User: The target is a bacterial 7,8-dihydroneopterin aldolase: MPRDLVRLKNMLFHAHHGYWDEERRVGQRFEVDVELFLDVKKAAASDHIRDTIDLYKVYQSVERVVTRKQFKLVETLAEAIAATLLKKFPITEVNVCVRKPNSPVPGICDGIEVEIYRDKAGDAR

The starting binder is an antibody Fv, numbered sequentially along each chain: VH: EVQLVESGGGLVQPGGSLRLSCAASGFTYSTAYMHWVRQAPGKGLEWVASIITNNGSTYYADSVKGRFTISADTSKNTAYLQMNSLRAEDTAVYYCARYEYRRRGKLSSYWGQGTLVTVSS VL: DIQMTQSPSSLSASVGDRVTITCRASQSIYNGLAWYQQKPGKAPKLLIYSASKLQSGVPSRFSGSRSGTDFTLTISSLQPEDFATYYCQQDLSPYLTFGQGTKVEIK

Computed backbone of the complex, before any changes:
């Protein structure tokens, strides 16, 4: 299992996910990290763009899921991102972290964060 | 180290047009919200319009919808406010502001010096 | 649309006083609130973001708090340089909305 990864850090989106109607109507900022696990040796040896992942397309795929869909749960958003990346890119594993820095949770905290790990064995359909 | 410089203000007759510019420099974080905020003489701050620089999404206050257009040229690091059909109540100092949101909602806000727009006969 | 109701519109206080300014959102904005200080002829300066987090370089006498849709800026011991107008501002959404402002005058 390769431990090499490519990471996109803190992609920022305004989106309308949330359990409460008011939350979905107004929207808020969502922060997304993705880690794509792949064997970088192949791309390094060939120095060909075909042997690596187009990170701009990764960003666009994440953006599309986050901004064009609307989910009640952050867990569901994280799952949708992971599933999309595993389907569209030649990777075996992905780590997805989604943050809501403006938390609806009562009390004082730095927001809500969901982190999931998925591989193709779990998403092989 | 982030610097914002507004320009394009001046005197204009009602019904006229002006284009404001906001040149930004010194930033290392490419994704930002750019805002225009105005302040009429002796009055409070009033948000006018916003643009998200990476995808071009725009937002407008009701008082300016249909008359004002915000845009950005990312190659020049400049935001613009096209103001059409100007009215006396649009008279204000217009500030450009750059909001950079970092991990966990940390905000850095940067403001220009303001440019005066006067709409009078 | 989200509206921010700020009070009082002005106040006078002595150096050393505890000053409290309040702001109420017309709907839940969670922690999406900032406090600004503006001195005459100057652009606004960010004091507090995310309702309660102090911006770097801002004196610790400034603090912010939230209870539901009610937000409070507190100056624990007013200083001569704190003469200014203060604004709350929601930034949960890109439709930034400012409170009406509070002018703080020092006797």
């Amino acid at each position: 299992m390769p431990r090499d990864l490519v990471r996109l850090k803190n992609m920022l989106f305004h989106a309308h996910h949330g359990y409460w109607d008011e939350e979905r109507r107004v929207g808020q900022r969502f922060e997304v990290d993705v880690e794509l696990f792949l064997d970088v040796k192949k791309a390094a040896a060939s120095d060909h763009i075909r042997d690596t992942i187009d990170l701009y397309k990764v960003y666009q795929s994440v953006e599309r899921v986050v901004t064009r869909k609307q989910f009640k749960l952050v867990e569901t958003l994280a799952e949708a991102i992971a599933a999309t990346l595993l389907k569209k890119f030649p990777i075996t594993e992905v780590n997805v972290c989604v943050r809501k820095p403006n938390s609806p949770v009562p009390g004082i905290c730095d927001g809500i964060e969901v982190e999931i790990y998925r591989d193709k064995a779990g998403d092989a359909r | 180290e982030v610097q914002l410089v507004e320009s394009g203000g001046g005197l204009v007759q009602p019904g006229g047009s002006l284009r404001l510019s906001c040149a930004a420099s010194g930033f290392t974080y490419s994704t930002a919200y750019m805002h225009w905020v105005r302040q009429a003489p002796g009055k409070g701050l009033e948000w006018v319009a916003s643009i998200i620089t990476n995808n071009g999404s725009t937002y407008y206050a009701d008082s300016v919808k249909g008359r004002f257009t915000i845009s950005a040229d990312t190659s020049k690091n400049t935001a613009y406010l096209q103001m059409n059909s100007l009215r006396a109540e649009d008279t204000a100092v217009y500030y450009c502001a750059r909001y950079e949101y970092r991990r966990r909602g940390k905000l850095s806000s940067y403001w220009g010096q303001g440019t005066l727009v006067t709409v009078s006969s | 649309d989200i509206q921010m109701t700020q009070s009082p519109s002005s106040l006078s206080a002595s150096v050393g006083d505890r000053v409290t300014i309040t702001c109420r959102a017309s709907q839940s904005i969670y922690n999406g609130l900032a406090w600004y200080q503006q001195k005459p002829g100057k652009a606004p300066k960010l004091l507090i973001y995310s309702a309660s987090k102090l911006q770097s370089g801002v004196p610790s006498r400034f603090s912010g708090s939230r209870s539901g849709t009610d937000f409070t800026l507190t100056i624990s011991s007013l200083q001569p340089e704190d003469f200014a107008t203060y604004y709350c501002q929601q930034d949960l959404s890109p439709y930034l909305t400012f409170g009406q402002g509070t002018k703080v005058e020092i006797k």

Where does it sit?

Expert: It covers target strands bearing L12, H14, Q28, R29, E31, R99 and E113, nearby helical residues including E23, V26 and Y59, and loop residues including P101 to P104 and D110. All structures and binding changes here are computed, with no measurement to confirm them.

User: What does light L92F do? In CDR-L3, L92 packs against target Q28 and N102.

Expert: Predicted binding is greatly reduced, so the start remains the incumbent. The mutant has no reliable pose. The ring may be too bulky for the space leucine fills.

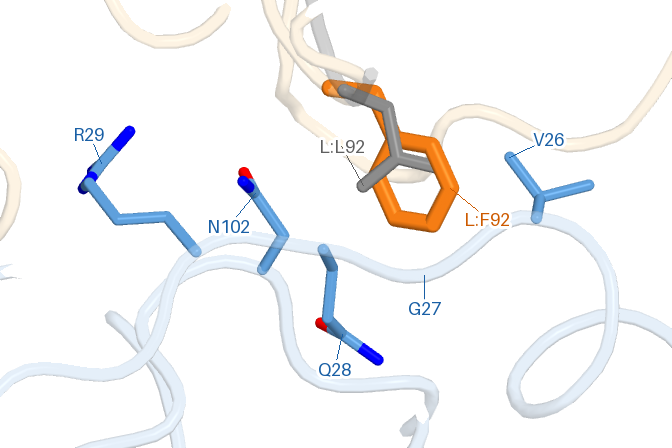
Light L92F near target Q28 and N102, with the old side chain gray, the new one orange and target residues blue. Only one of the repeated predictions is pictured each time, with dashes for its possible hydrogen bonds; only those that persist from model to model count as bonds in the text.

User: And light Y30K with light D91Y? Y30 in CDR-L1 lies against target E23 and N102 to P104, while D91 in CDR-L3 makes a salt bridge and a backbone hydrogen bond with target R29.

Expert: The predicted effect is strongly negative, again without a dependable pose. Losing either the aromatic packing or the charge pair could be responsible.

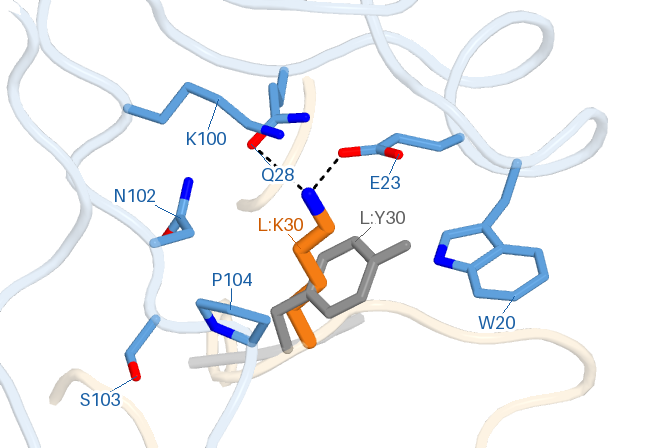
Light Y30K beside target E23, N102, S103 and P104.

User: What about heavy R104A and G105D in CDR-H3? Both original residues make backbone hydrogen bonds to target E31, and R104 forms a salt bridge with target E113.

Expert: Predicted binding is essentially unchanged, and the incumbent stays. A104 keeps its backbone bond and touches target D110, while heavy R103 takes over the E113 bridge. D105 pairs with target R29 and hydrogen-bonds to N102, but sits near the like-charged E31. Heavy Y101 also loses target L12, so gains and losses may cancel.

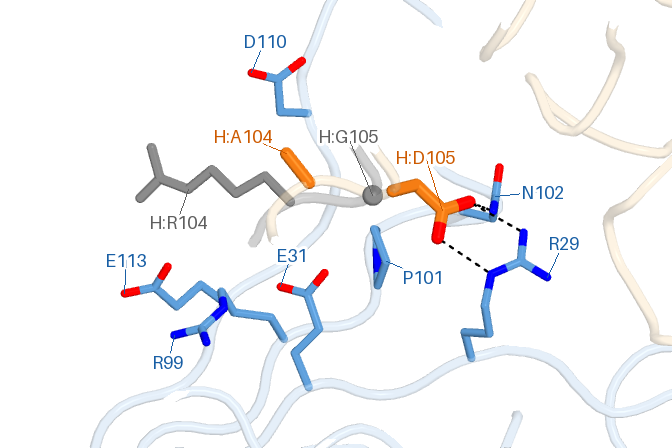
Heavy R104A and G105D among target R29, E31, N102, D110 and E113.

User: How do heavy T31N and light Y95W fare? T31 in CDR-H1 only grazes target L12, and Y95 in CDR-L3 has no consistent target contact.

Expert: Computed binding goes up, and both swaps enter the incumbent. N31 still just brushes L12, and W95 makes no lasting contact, so the contacts explain neither the gain nor which swap supplies it.

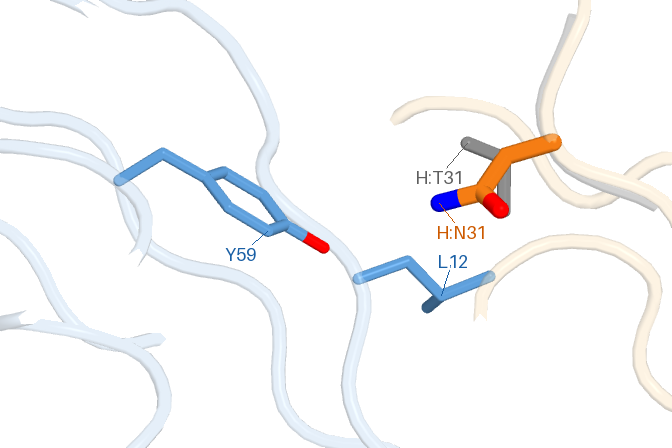
Heavy T31N near target L12 and Y59.

User: And light L92D? The leucine now rests against target V26, Q28 and N102.

Expert: Computed binding goes down sharply, with no trustworthy pose. Aspartate probably pays to shed its water while offering little of leucine's nonpolar packing.

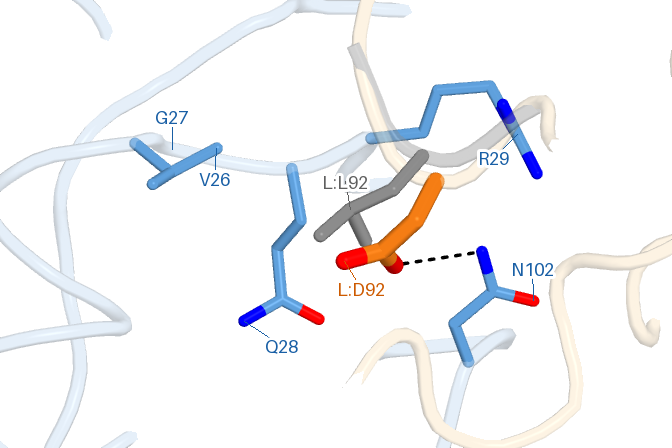
Light L92D near target V26, Q28 and N102.

User: What happens with heavy R104G and light G32A? R104 still holds target E31 and E113, and G32 in CDR-L1 makes a backbone hydrogen bond to target N102.

Expert: Predicted binding is improved, making this mutant the incumbent. G104 keeps the backbone bond to E31 without the salt bridge, and A32 packs against N102, although light Y30 loses target E23. Glycine may relax the loop, or the added methyl may improve the fit; the pair doesn't separate these possibilities.

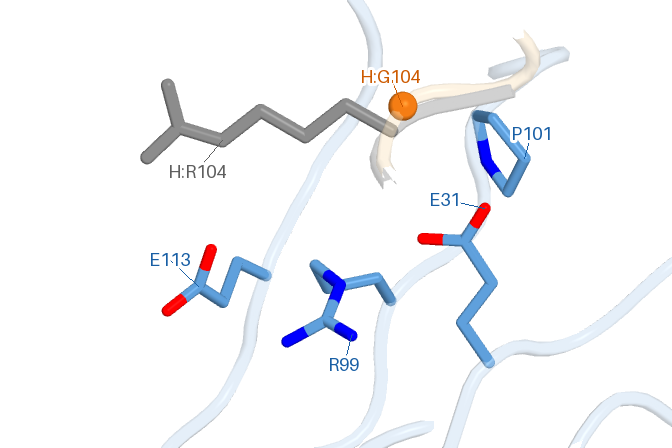
Heavy R104G near target E31, R99 and E113.

User: What about heavy Y29R in CDR-H1 with heavy S57N in CDR-H2? Neither original residue touches the target consistently.

Expert: The predicted effect is about neutral, so neither is kept. The new side chains also stay clear of the target, which may be why they matter little. Light Q27 loses its hydrogen bond and packing with target E22 at no evident cost.

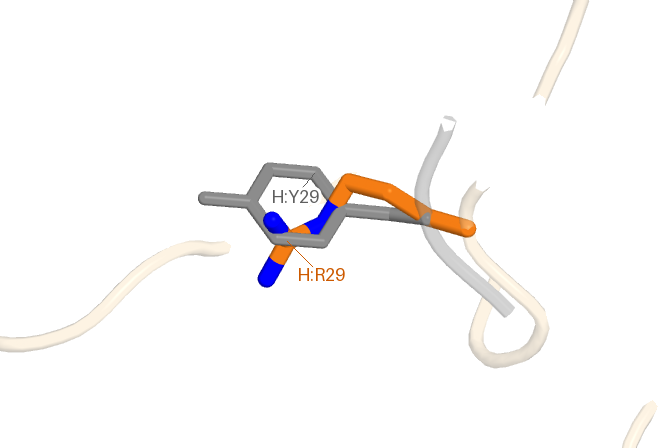
Heavy Y29R, with no target residue near enough to draw.

User: And heavy G105H with light D91E? G105 bonds through its backbone to target E31, and D91 holds target R29.

Expert: Predicted binding is heavily reduced. Neither new residue keeps a stable contact, and light L92 leaves target V26. New contacts from heavy N31, Y33 and N54 to target N10 and L12 don't compensate. Histidine may crowd the loop, or glutamate may be too long to reproduce aspartate's geometry despite sharing its charge.

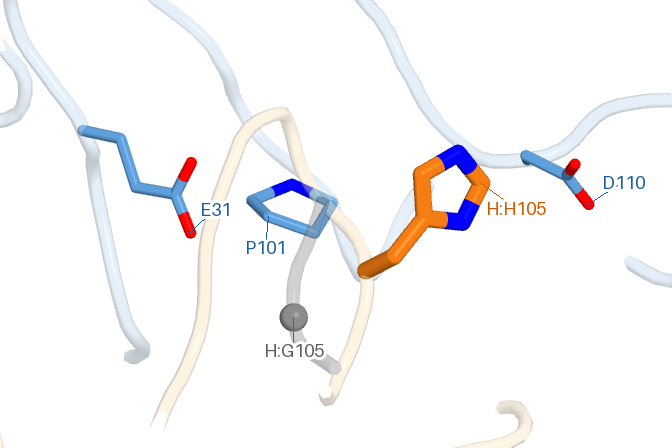
Heavy G105H near target E31, P101 and D110.

User: How about heavy Y101K with light D91Y? Y101 in CDR-H3 packs against target L12 and R29, the arginine that D91 pairs with.

Expert: The predicted effect is very negative, and no convincing pose emerges. Two partners of R29 disappear together, and lysine could repel it, though the blame can't be divided.

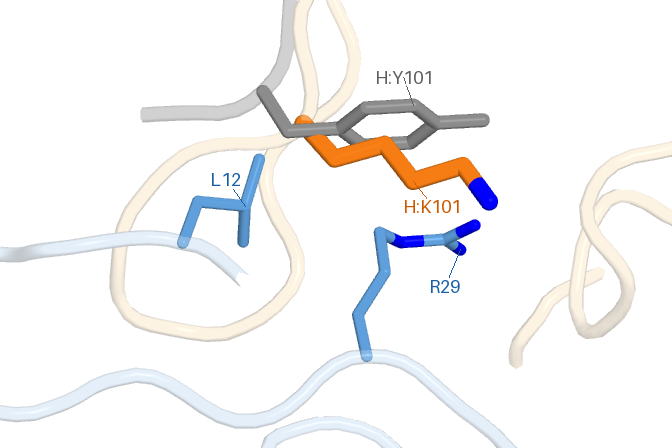
Heavy Y101K laid onto the earlier design's pose, beside target L12 and R29.

User: What do light L92I and S93Y do? L92 currently packs against target V26, and S93 lightly touches target H14, V26 and R29.

Expert: Computed binding goes down. I92 reaches V26, Q28 and N102, and Y93 packs against V26, while light Q27 loses target E22. The contacts offer no clear explanation, though isoleucine's branching or tyrosine's bulk might strain the loop.

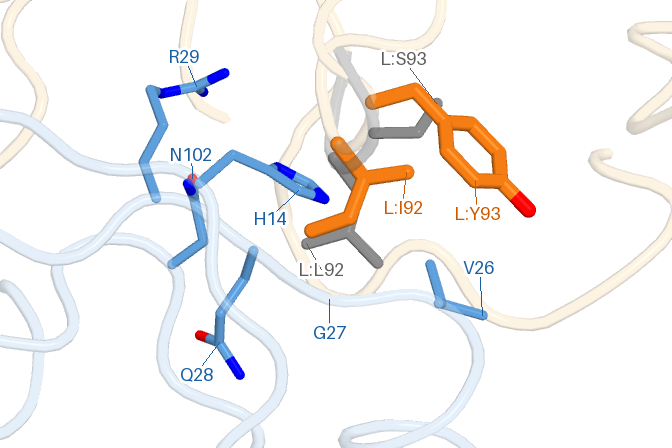
Light L92I and S93Y near target H14, V26, Q28, R29 and N102.

User: And heavy G104T with light N31G? G104 has its backbone bond to target E31, and N31 in CDR-L1 skims target P101 and N102.

Expert: Predicted binding is reduced by a wide margin. Heavy T104 and G105 both lose E31, light D91 loses its backbone bond to target R29, and light G31 only grazes N102. Heavy-chain contacts with target N10 and L12 appear without rescuing it. Since arginine, alanine and glycine at 104 all keep the E31 bond, threonine's branching next to the backbone may be the problem, but the light swap could contribute.

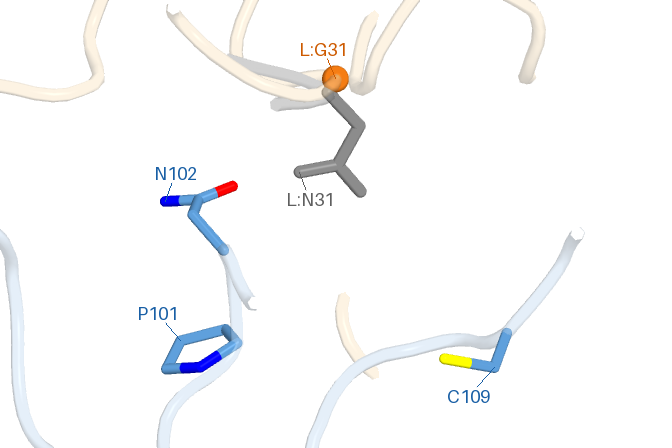
Light N31G near target P101, N102 and C109.

User: What about heavy Y101L with light Y30E? Y101 covers target L12 and R29, and Y30 lies along target N102 to P104.

Expert: The predicted effect is negative. The antibody takes a different pose, with L101 against target E22, E23 and Q28, and light E30 making no sustained contact. The two rings probably help set the original orientation.

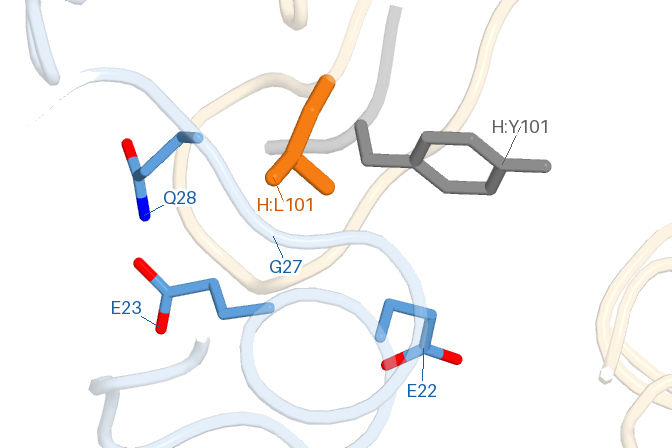
Heavy Y101L near target E22, E23 and Q28, with the old binder laid onto the new pose.

User: And light Y30F alone, at that same contact with target N102 to P104?

Expert: Predicted binding is about the same, so tyrosine stays. F30 packs against target E23, S103 and P104, while light Q27 loses target E22. The hydroxyl seems dispensable as long as the ring remains.

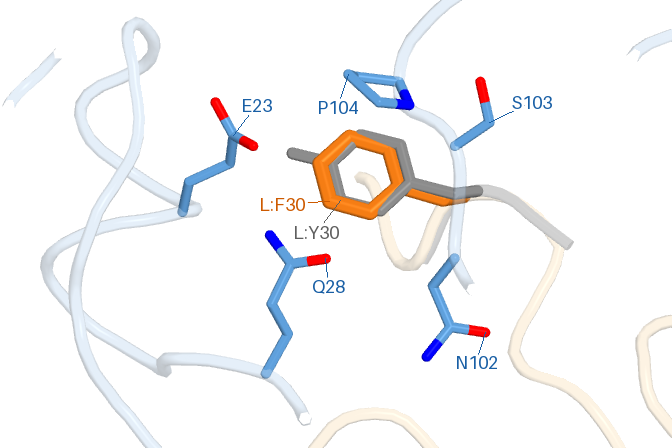
Light Y30F beside target E23, S103 and P104.

User: What does heavy I52F do? I52 in CDR-H2 has no persistent target contact.

Expert: The predicted effect is positive, and the mutant becomes the incumbent. F52 packs against target L12. Heavy Y29 and N31 gain hydrogen bonds to target N10, and heavy N55 gains one to target E63, while heavy Y33 loses target R29. The longer reach of the ring likely covers a nonpolar patch and settles the neighboring loops.

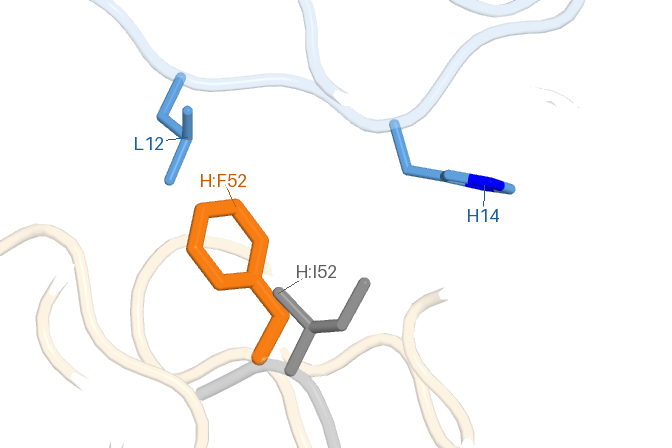
Heavy I52F beside target L12 and H14.

User: How do heavy Y101R and light K53A fare? Y101 still packs against target L12 and R29, and K53 in CDR-L2 forms a salt bridge with target D110.

Expert: Computed binding goes down steeply. The pose shifts, neither new residue holds a contact, and light L92 loses target Q28. Losing the ring, bringing a positive charge near R29 and removing the bridge could each contribute.

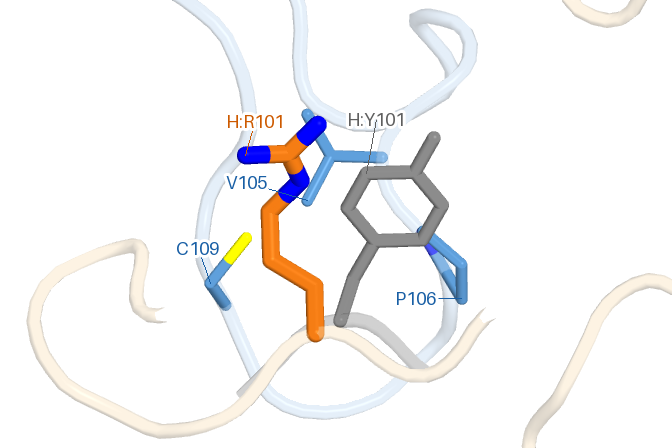
Heavy Y101R near target V105, P106 and C109, with the old binder laid onto the new pose.

User: And heavy Y101Q with light N31L? Y101 has those same partners, and light N31 now hydrogen-bonds to target N102.

Expert: Predicted binding is much reduced, and the pose is uncertain. Glutamine is neutral, which suggests that missing aromatic packing matters beyond any repulsion. However, leucine also cannot make asparagine's side-chain hydrogen bonds.

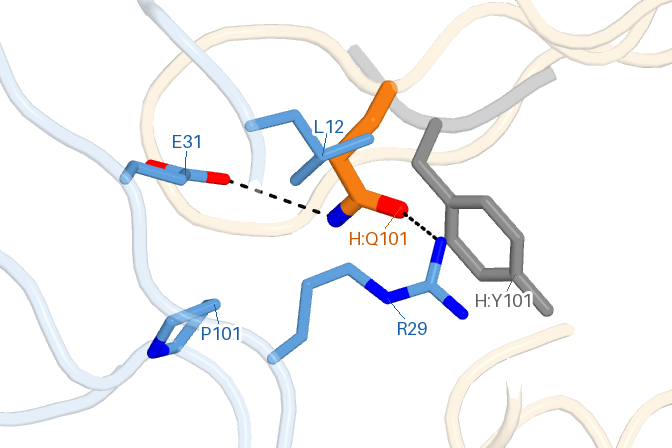
Heavy Y101Q near target L12 and R29.

User: What about heavy N31S with heavy N54G? N31 hydrogen-bonds to the backbone of target N10 and packs against L12, while N54 in CDR-H2 just brushes target Y59.

Expert: The predicted effect is negative, and the incumbent stands. S31 loses both contacts, while G54 still grazes Y59. Serine is probably too short, though glycine might also loosen its loop.

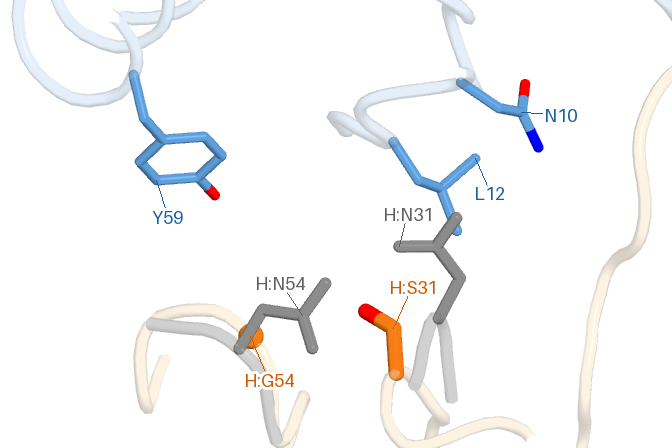
Heavy N31S and N54G near target N10, L12 and Y59.

User: Which design is best overall?

Expert: The incumbent carrying heavy T31N, I52F and R104G with light G32A and Y95W. Its predicted binding is greatly improved over the start, and its interface is modelled with confidence: VH: EVQLVESGGGLVQPGGSLRLSCAASGFTYSNAYMHWVRQAPGKGLEWVASIFTNNGSTYYADSVKGRFTISADTSKNTAYLQMNSLRAEDTAVYYCARYEYRRGGKLSSYWGQGTLVTVSS VL: DIQMTQSPSSLSASVGDRVTITCRASQSIYNALAWYQQKPGKAPKLLIYSASKLQSGVPSRFSGSRSGTDFTLTISSLQPEDFATYYCQQDLSPWLTFGQGTKVEIK

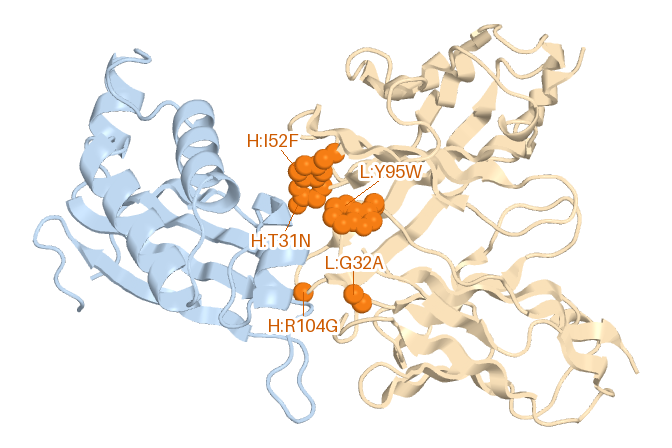
The whole final complex, with the target pale blue, the binder pale orange and side chains that differ from the start as orange spheres.

User: What does this target want from a binder?

Expert: The predictions favor aromatic cover for its nonpolar surfaces: heavy F52 on target L12, heavy Y101 across L12 and R29, and tyrosine or phenylalanine at light 30 against target S103 and P104. Light 92 does best as leucine, beside target V26 and Q28.

Around that packing, they favor light D91 paired with target R29, light K53 with target D110, and heavy R103 with target E113. The heavy CDR-H3 backbone should reach target E31, as it does with glycines at 104 and 105. Asparagines at heavy 31 and light 31 supply hydrogen bonds to target N10 and N102, with light A32 also packing against N102.

The clearest things to avoid are phenylalanine and aspartate at light 92. The predictions also disfavor replacing heavy Y101 or light D91, charging light 30, and putting threonine at heavy 104 or histidine at heavy 105, though those lessons come from paired swaps and are less certain.